Researcher: What surface does the binder cover on this glycosyltransferase family 2 protein from Listeria booriae?

Target: MENERISIIMPSYNSAKTIERAIQSVLAQTYQNLELLIIDDDSSDETCHIIQKIADERIRLIRLKQNGGSAVARNTGIEVATGRYIAFLDSDDRLASKKISMTARFHDCQ

Starting minibinder, 79 residues: MKLFFPLRELKEFLKKLFSLSESPRRREVLAEAFEMFESPEEFAEYFSMVIRSYASRNVSEEEVEELLRDVREFARERQ

Predicted starting complex, target first:
């Protein structure tokens, strides 16, 4: 997996309070060859506005036209991902957990 | 196990699983997919989430739940 592109899929819905912190924890990773796919499930709060203000070329925001749930959002991420590998991260994961693991963090946030 | 899953191979396994109606052939595909995971618990939890996500718009809930039962049963047999 050395230096291969990784797609991190982040389903998002009404996450204005947590989304910026979640994004920054991804961007702070020492592994640089990644894309952050944020699949917004038709948020009605400031979630998308906050995402769009973060200037980083690795961020891809995809806005769904109606709320379909996290499974639909994750599937959209799988469909559009360009990385050799994928991982999932919820939009409310905190920096304090630092351990991003596909088995430990795909949904639960602990 | 790898921290992240290879995208193309994962998609191929999913397409095979949903194209098969026979339990013995499904179990062969599950056995191959299981090699991507470090434990039966990881397989049951993560592969189930990926299956549900992949099927979310195009497959009946009954078909998905049947497949998920197969995944959980497969994992339990290896514990």
């Amino acid at each position: 997996m050395e230096n291969e592109r990784i797609s991190i899929i982040m389903p998002s819905y009404n996450s204005a309070k947590t989304i910026e912190r979640a994004i920054q924890s991804v961007l702070a990773q020492t592994y640089q060859n990644l894309e952050l796919l944020i699949i917004d499930d038709d948020s009605s709060d400031e979630t998308c506005h906050i995402i769009q203000k973060i200037a980083d070329e690795r961020i891809r925001l995809i806005r769904l036209k109606q709320n379909g749930g996290s499974a639909v959002a994750r599937n959209t991420g799988i469909e559009v991902a360009t990385g050799r590998y994928i991982a999932f991260l919820d939009s409310d994961d905190r920096l304090a957990s630092k351990k991003i693991s596909m088995t430990a963090r795909f949904h639960d946030c602990q | 196990m790898k921290l992240f899953f290879p995208l193309r191979e994962l998609k191929e396994f999913l397409k095979k699983l949903f194209s098969l109606s026979e339990s013995p052939r499904r179990r062969e595909v599950l056995a191959e997919a299981f090699e991507m995971f470090e434990s039966p618990e990881e397989f049951a939890e993560y592969f189930s989430m990926v299956i549900r996500s992949y099927a979310s718009r195009n497959v009946s809930e009954e078909e998905v739940e049947e497949l998920l039962r197969d995944v959980r049963e497969f994992a339990r047999e290896r514990q």

Modeller: A largely hydrophobic patch of strands and a neighbouring helix. The binder's N-terminal loop runs along the target's Y85 to A87, and its third helix rests against the target's F88 and the helix bearing A71 to E79. All structures and binding effects here are computed, not measured.

Researcher: What do F4V and F5N do in that loop?

Modeller: They are predicted to be strongly deleterious. Originally, F4 packs against the target's I6, Y85 and A87, while F5 forms a backbone hydrogen bond with its I86. The new design has no reliable pose, and either replacement could be responsible.

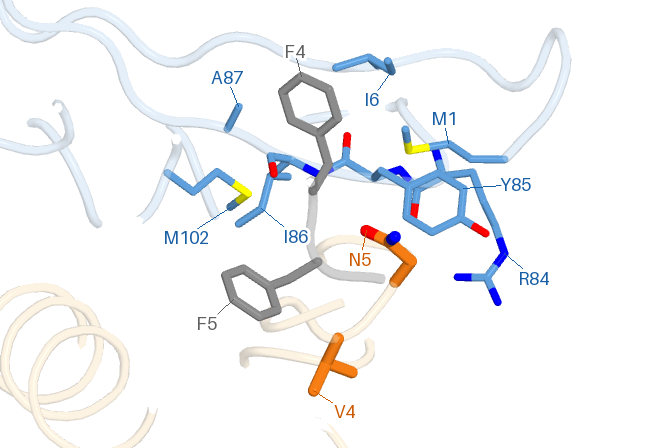
F4V and F5N overlaid on the earlier pose near target I6, Y85 and I86, with old side chains gray, new ones orange and target residues blue. Each close-up shows one of several predicted models, with close polar atoms joined by dashes; the text goes by what most predictions agree on, which may be fewer bonds.

Researcher: And F4W, with S53I in the third helix?

Modeller: Expect a much weaker binder. Both side chains grow, at sites where F4 meets the target's strands and S53 its A71. Crowding is plausible, but no dependable pose emerges to show it.

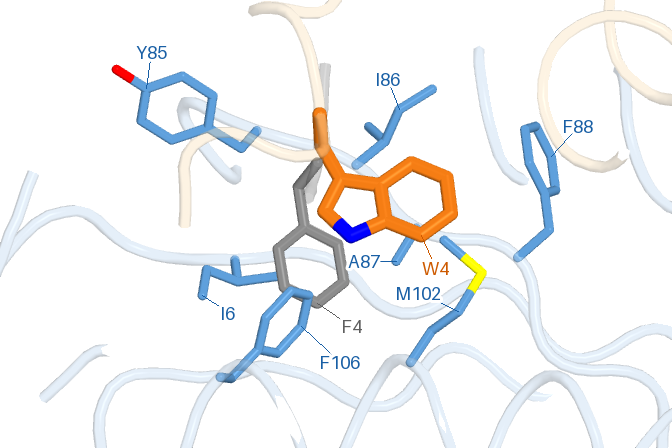
F4W near target I6, Y85 and A87.

Researcher: How about L3M in the loop and L10Q in the first helix?

Modeller: The prediction is strongly deleterious. L3 has no lasting contact, and L10 only grazes the target's I86. Polar glutamine might disturb hydrophobic packing, though the resulting pose is too uncertain to tell.

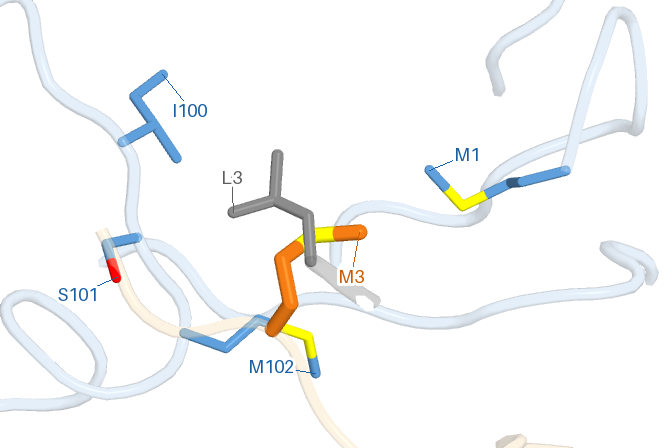
L3M overlaid on the earlier pose near target I100, S101 and M102.

Researcher: What about R27K in the second helix, with S53A?

Modeller: The pair is predicted to be beneficial, giving the best design so far. Position 27 stays clear of the target. A53 packs against the target's R74 and N75, whereas serine met A71. A small, helix-friendly residue may seat the helix better, although neither replacement is tested alone.

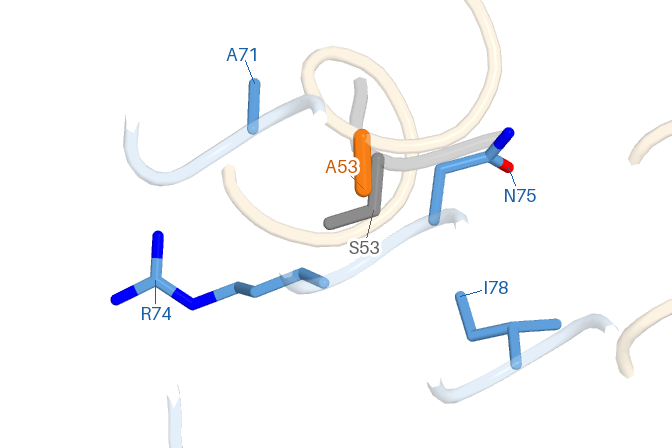
S53A beside target A71, R74 and N75.

Researcher: And K2S, near the N-terminus?

Modeller: This design is expected to be a stronger binder, so S2 is carried forward. Neither lysine nor serine holds a steady target contact here, leaving the gain unexplained.

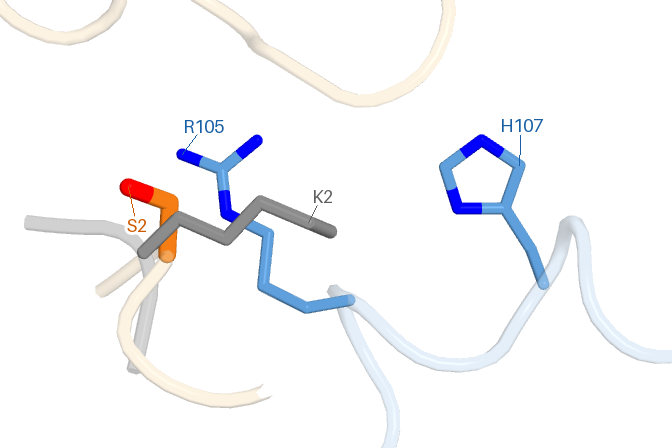
K2S near target R105 and H107.

Researcher: What follows from L3G, with I51V in the third helix?

Modeller: A much weaker binder is expected. Position 3 brushes the target's I86 and A87 before and after, and position 51 stays off the interface. Contacts offer no explanation, though glycine could make the loop too flexible.

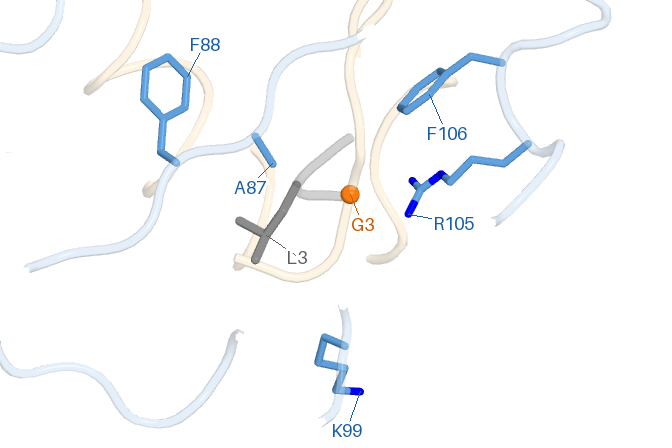
L3G near target A87 and F88.

Researcher: How do E42W and R57H, both in the third helix, fare?

Modeller: They are predicted to be highly deleterious. Position 42 engages the target in neither form. R57, here just skimming the target's N75 and E79, becomes a histidine packed against N75, and the binder's A53 loses its own N75 contact. Giving up positive charge near E79 may contribute.

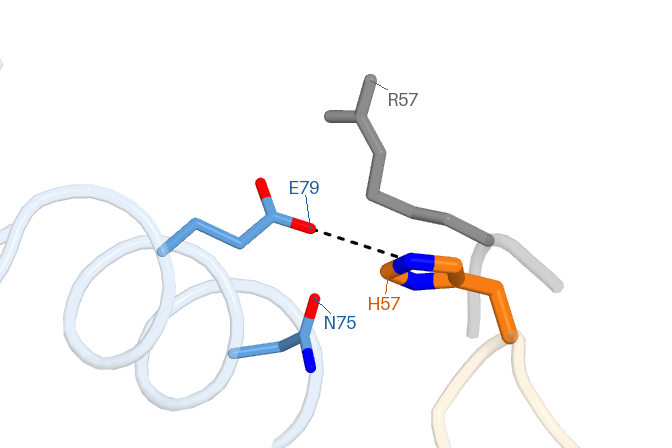
R57H beside target N75 and E79.

Researcher: And M1L, with E63R in the fourth helix?

Modeller: These are predicted to be beneficial, and both join the best design so far. The binder's M1 packs against the target's K99, while L1 also reaches its L89 and L95, suitable partners for a branched hydrocarbon. The binder's E38 also gains contact with the target's F106. Position 63 remains off the interface, but its charge reversal could still matter.

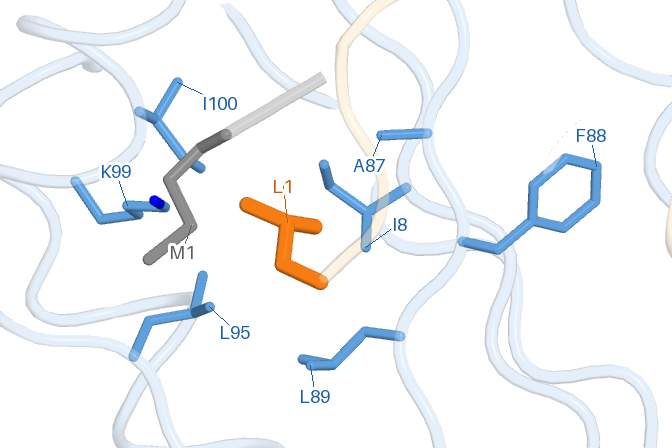
M1L near target L89, L95 and K99, with the old binder overlaid on the new pose.

Researcher: What does Y46A do in the third helix?

Modeller: Alone, it is predicted to be strongly deleterious. Tyrosine packs against the target's F88, which alanine cannot reach. The binder's loop also shifts: L1 leaves the target's L89, and S2 loses the packing and a hydrogen bond it has by now with F88. New contacts from L1, L3 and F4 do not compensate. The ring seems to help position the loop.

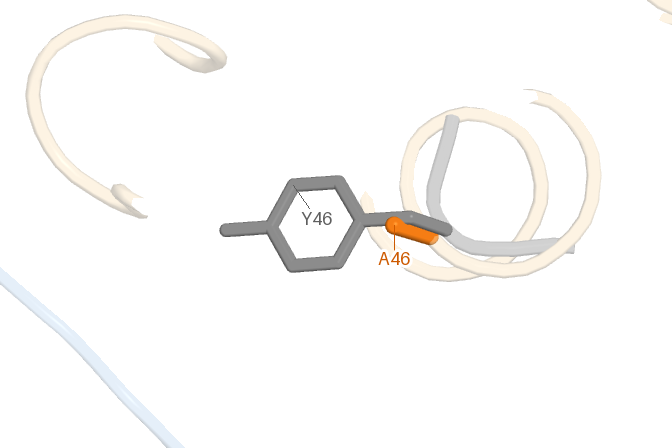
Y46A, with the old binder overlaid on the new pose and no target residue close enough to draw.

Researcher: What about F4I with I51V?

Modeller: The result is expected to be a weaker binder. F4 now nestles among the target's I6, A87, I100, T103 and A104. Isoleucine keeps only I100 of these, meeting the target's M1 and Y85 instead, so it probably fills the site less well. The binder's L1 and S2 lose contacts, while F5, P6 and M36 gain the target's F106. Position 51 again touches no target residue.

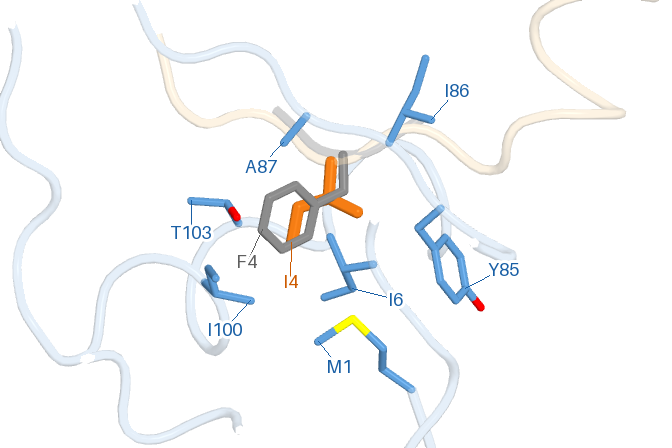
F4I among target I6, Y85, A87 and I100.

Researcher: And F5M, with M36H in the second helix?

Modeller: That combination is predicted to be deleterious. Position 5 trades its backbone hydrogen bond with the target's I86 for a glancing touch on Y85, and S2 releases the target's F88. Position 36 loses faint contacts with the target's H107 and Q110. Methionine has the same backbone atoms, so the lost bond suggests a displaced loop.

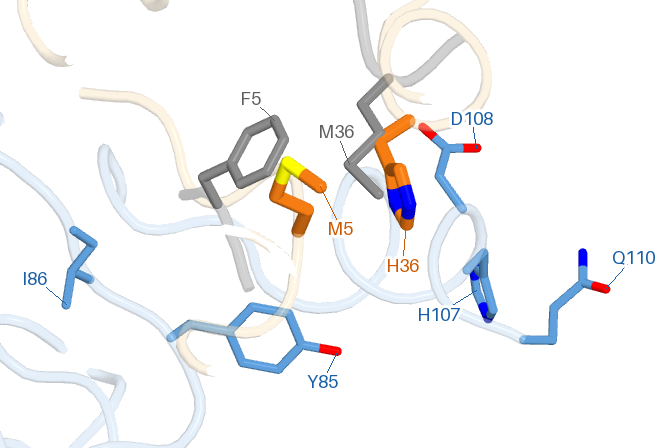
F5M and M36H near target Y85, I86, H107 and Q110.

Researcher: How about K11R in the first helix and V50A in the third?

Modeller: A far weaker binder is expected. K11 packs against the target's I78, whereas arginine hydrogen-bonds to the backbone of I78, E79 and A81. Meanwhile, shortening V50 removes its packing against the target's F88. That hydrophobic loss may outweigh the new bonds.

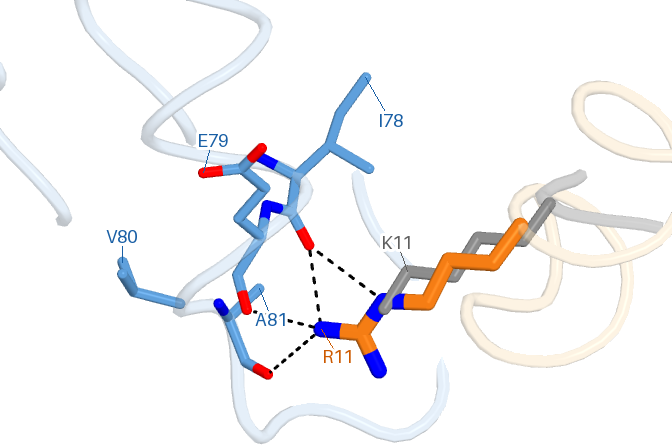
K11R beside target I78, E79 and A81.

Researcher: And L3G with R52E, in the third helix?

Modeller: Together they are predicted to be severely deleterious. Their light contacts persist, position 3 with the target's I86 and A87 and position 52 with its A71. F4 even gains the target's H107, and Y46 a hydrogen bond to its I86 backbone. Contacts do not explain the drop, but both designs containing G3 fare poorly.

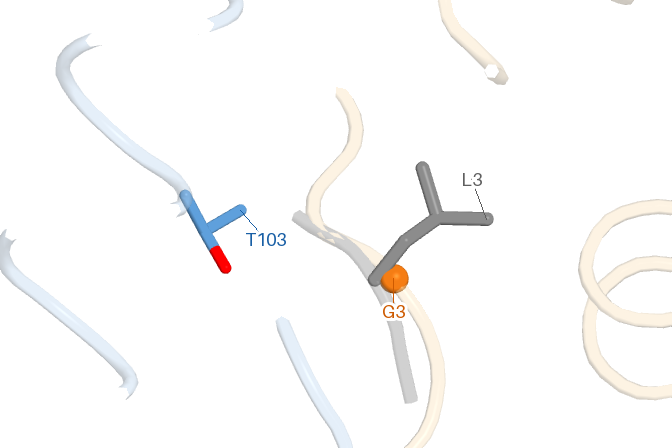
L3G near target T103.

Researcher: What happens with Y46S and R52H?

Modeller: This is expected to be a weaker binder, though less so than with Y46A. Serine likewise abandons the target's F88, and L1 and S2 lose the same contacts, supporting the ring's inferred role. Position 52 still just grazes the target's A71.

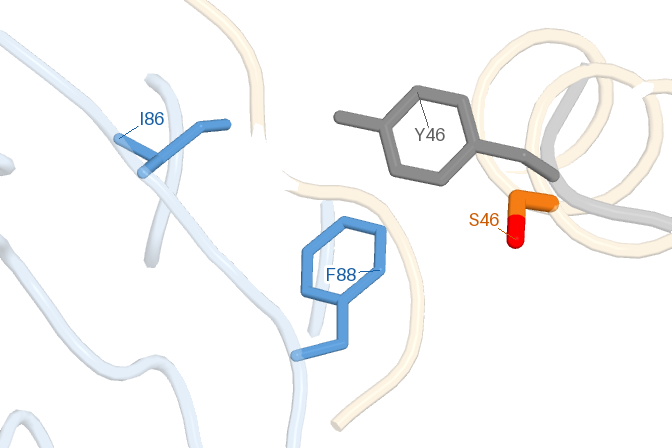
Y46S near target I86 and F88.

Researcher: What about K11E and R57D?

Modeller: They are predicted to be strongly deleterious. In the best design so far, K11 lies against the target's I78 and R57 forms a salt bridge with its E79. Acidic replacements could repel E79, but there is no trustworthy pose to confirm it.

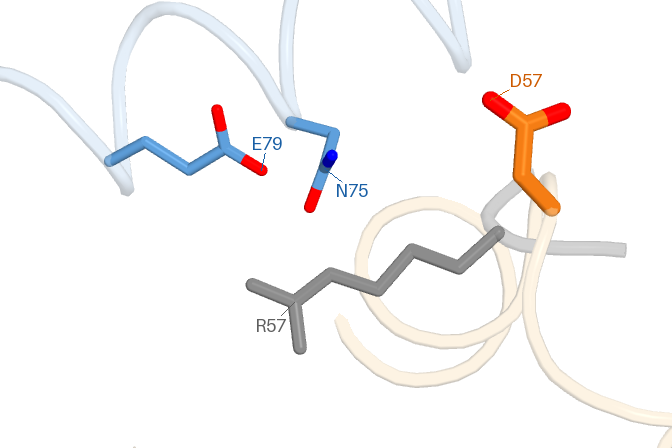
R57D near target N75 and E79.

Researcher: And M36H with R57M?

Modeller: The predicted effect is deleterious. Uncharged methionine loses the salt bridge to the target's E79 and merely brushes its N75, while H36 keeps only a faint touch on its H107. The lost charge pair is a plausible cause, although M36H also appears in another design predicted to be weaker.

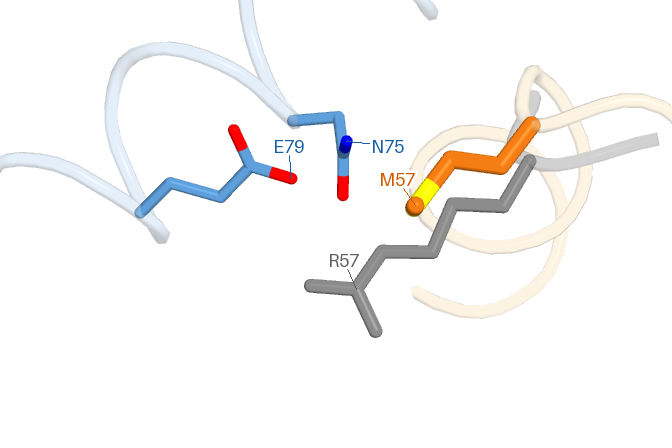
R57M near target N75 and E79.

Researcher: Which design is best overall?

Modeller: The one carrying M1L, K2S, R27K, S53A and E63R. It has a confidently modelled interface and is expected to be a much stronger binder than the start.

Final sequence: LSLFFPLRELKEFLKKLFSLSESPRRKEVLAEAFEMFESPEEFAEYFSMVIRAYASRNVSEERVEELLRDVREFARERQ

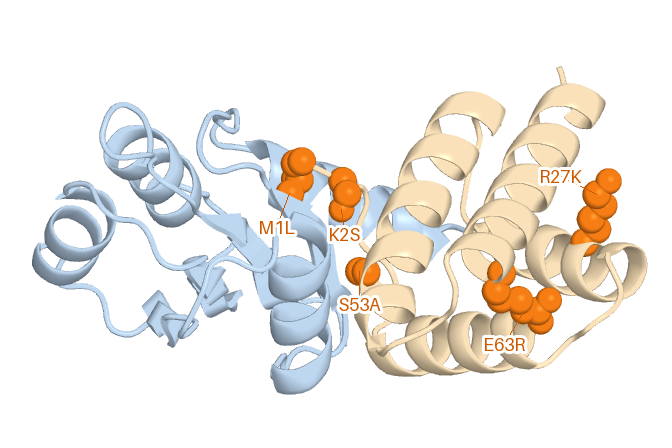
The final complex, with the target pale blue, the binder pale orange and side chains differing from the start as orange spheres.

Researcher: So what does this target want from a binder?

Modeller: The predictions favor a loop held along the target's strand, with backbone hydrogen bonds from the binder's S2, F5 and L7 to the target's F88, I86 and R84. Leucine at binder position 1 and phenylalanine at 4 supply hydrophobic anchors. In the third helix, they favor aromatic Y46 and nonpolar M49 and V50 against the target's F88, small A53 against its helix, and positive R57 facing its E79.

They disfavor shrinking binder positions 46 or 50, resizing F4, glycine at 3, and losing the charge at 57. Of these warnings, only the one for Y46 rests on an isolated replacement.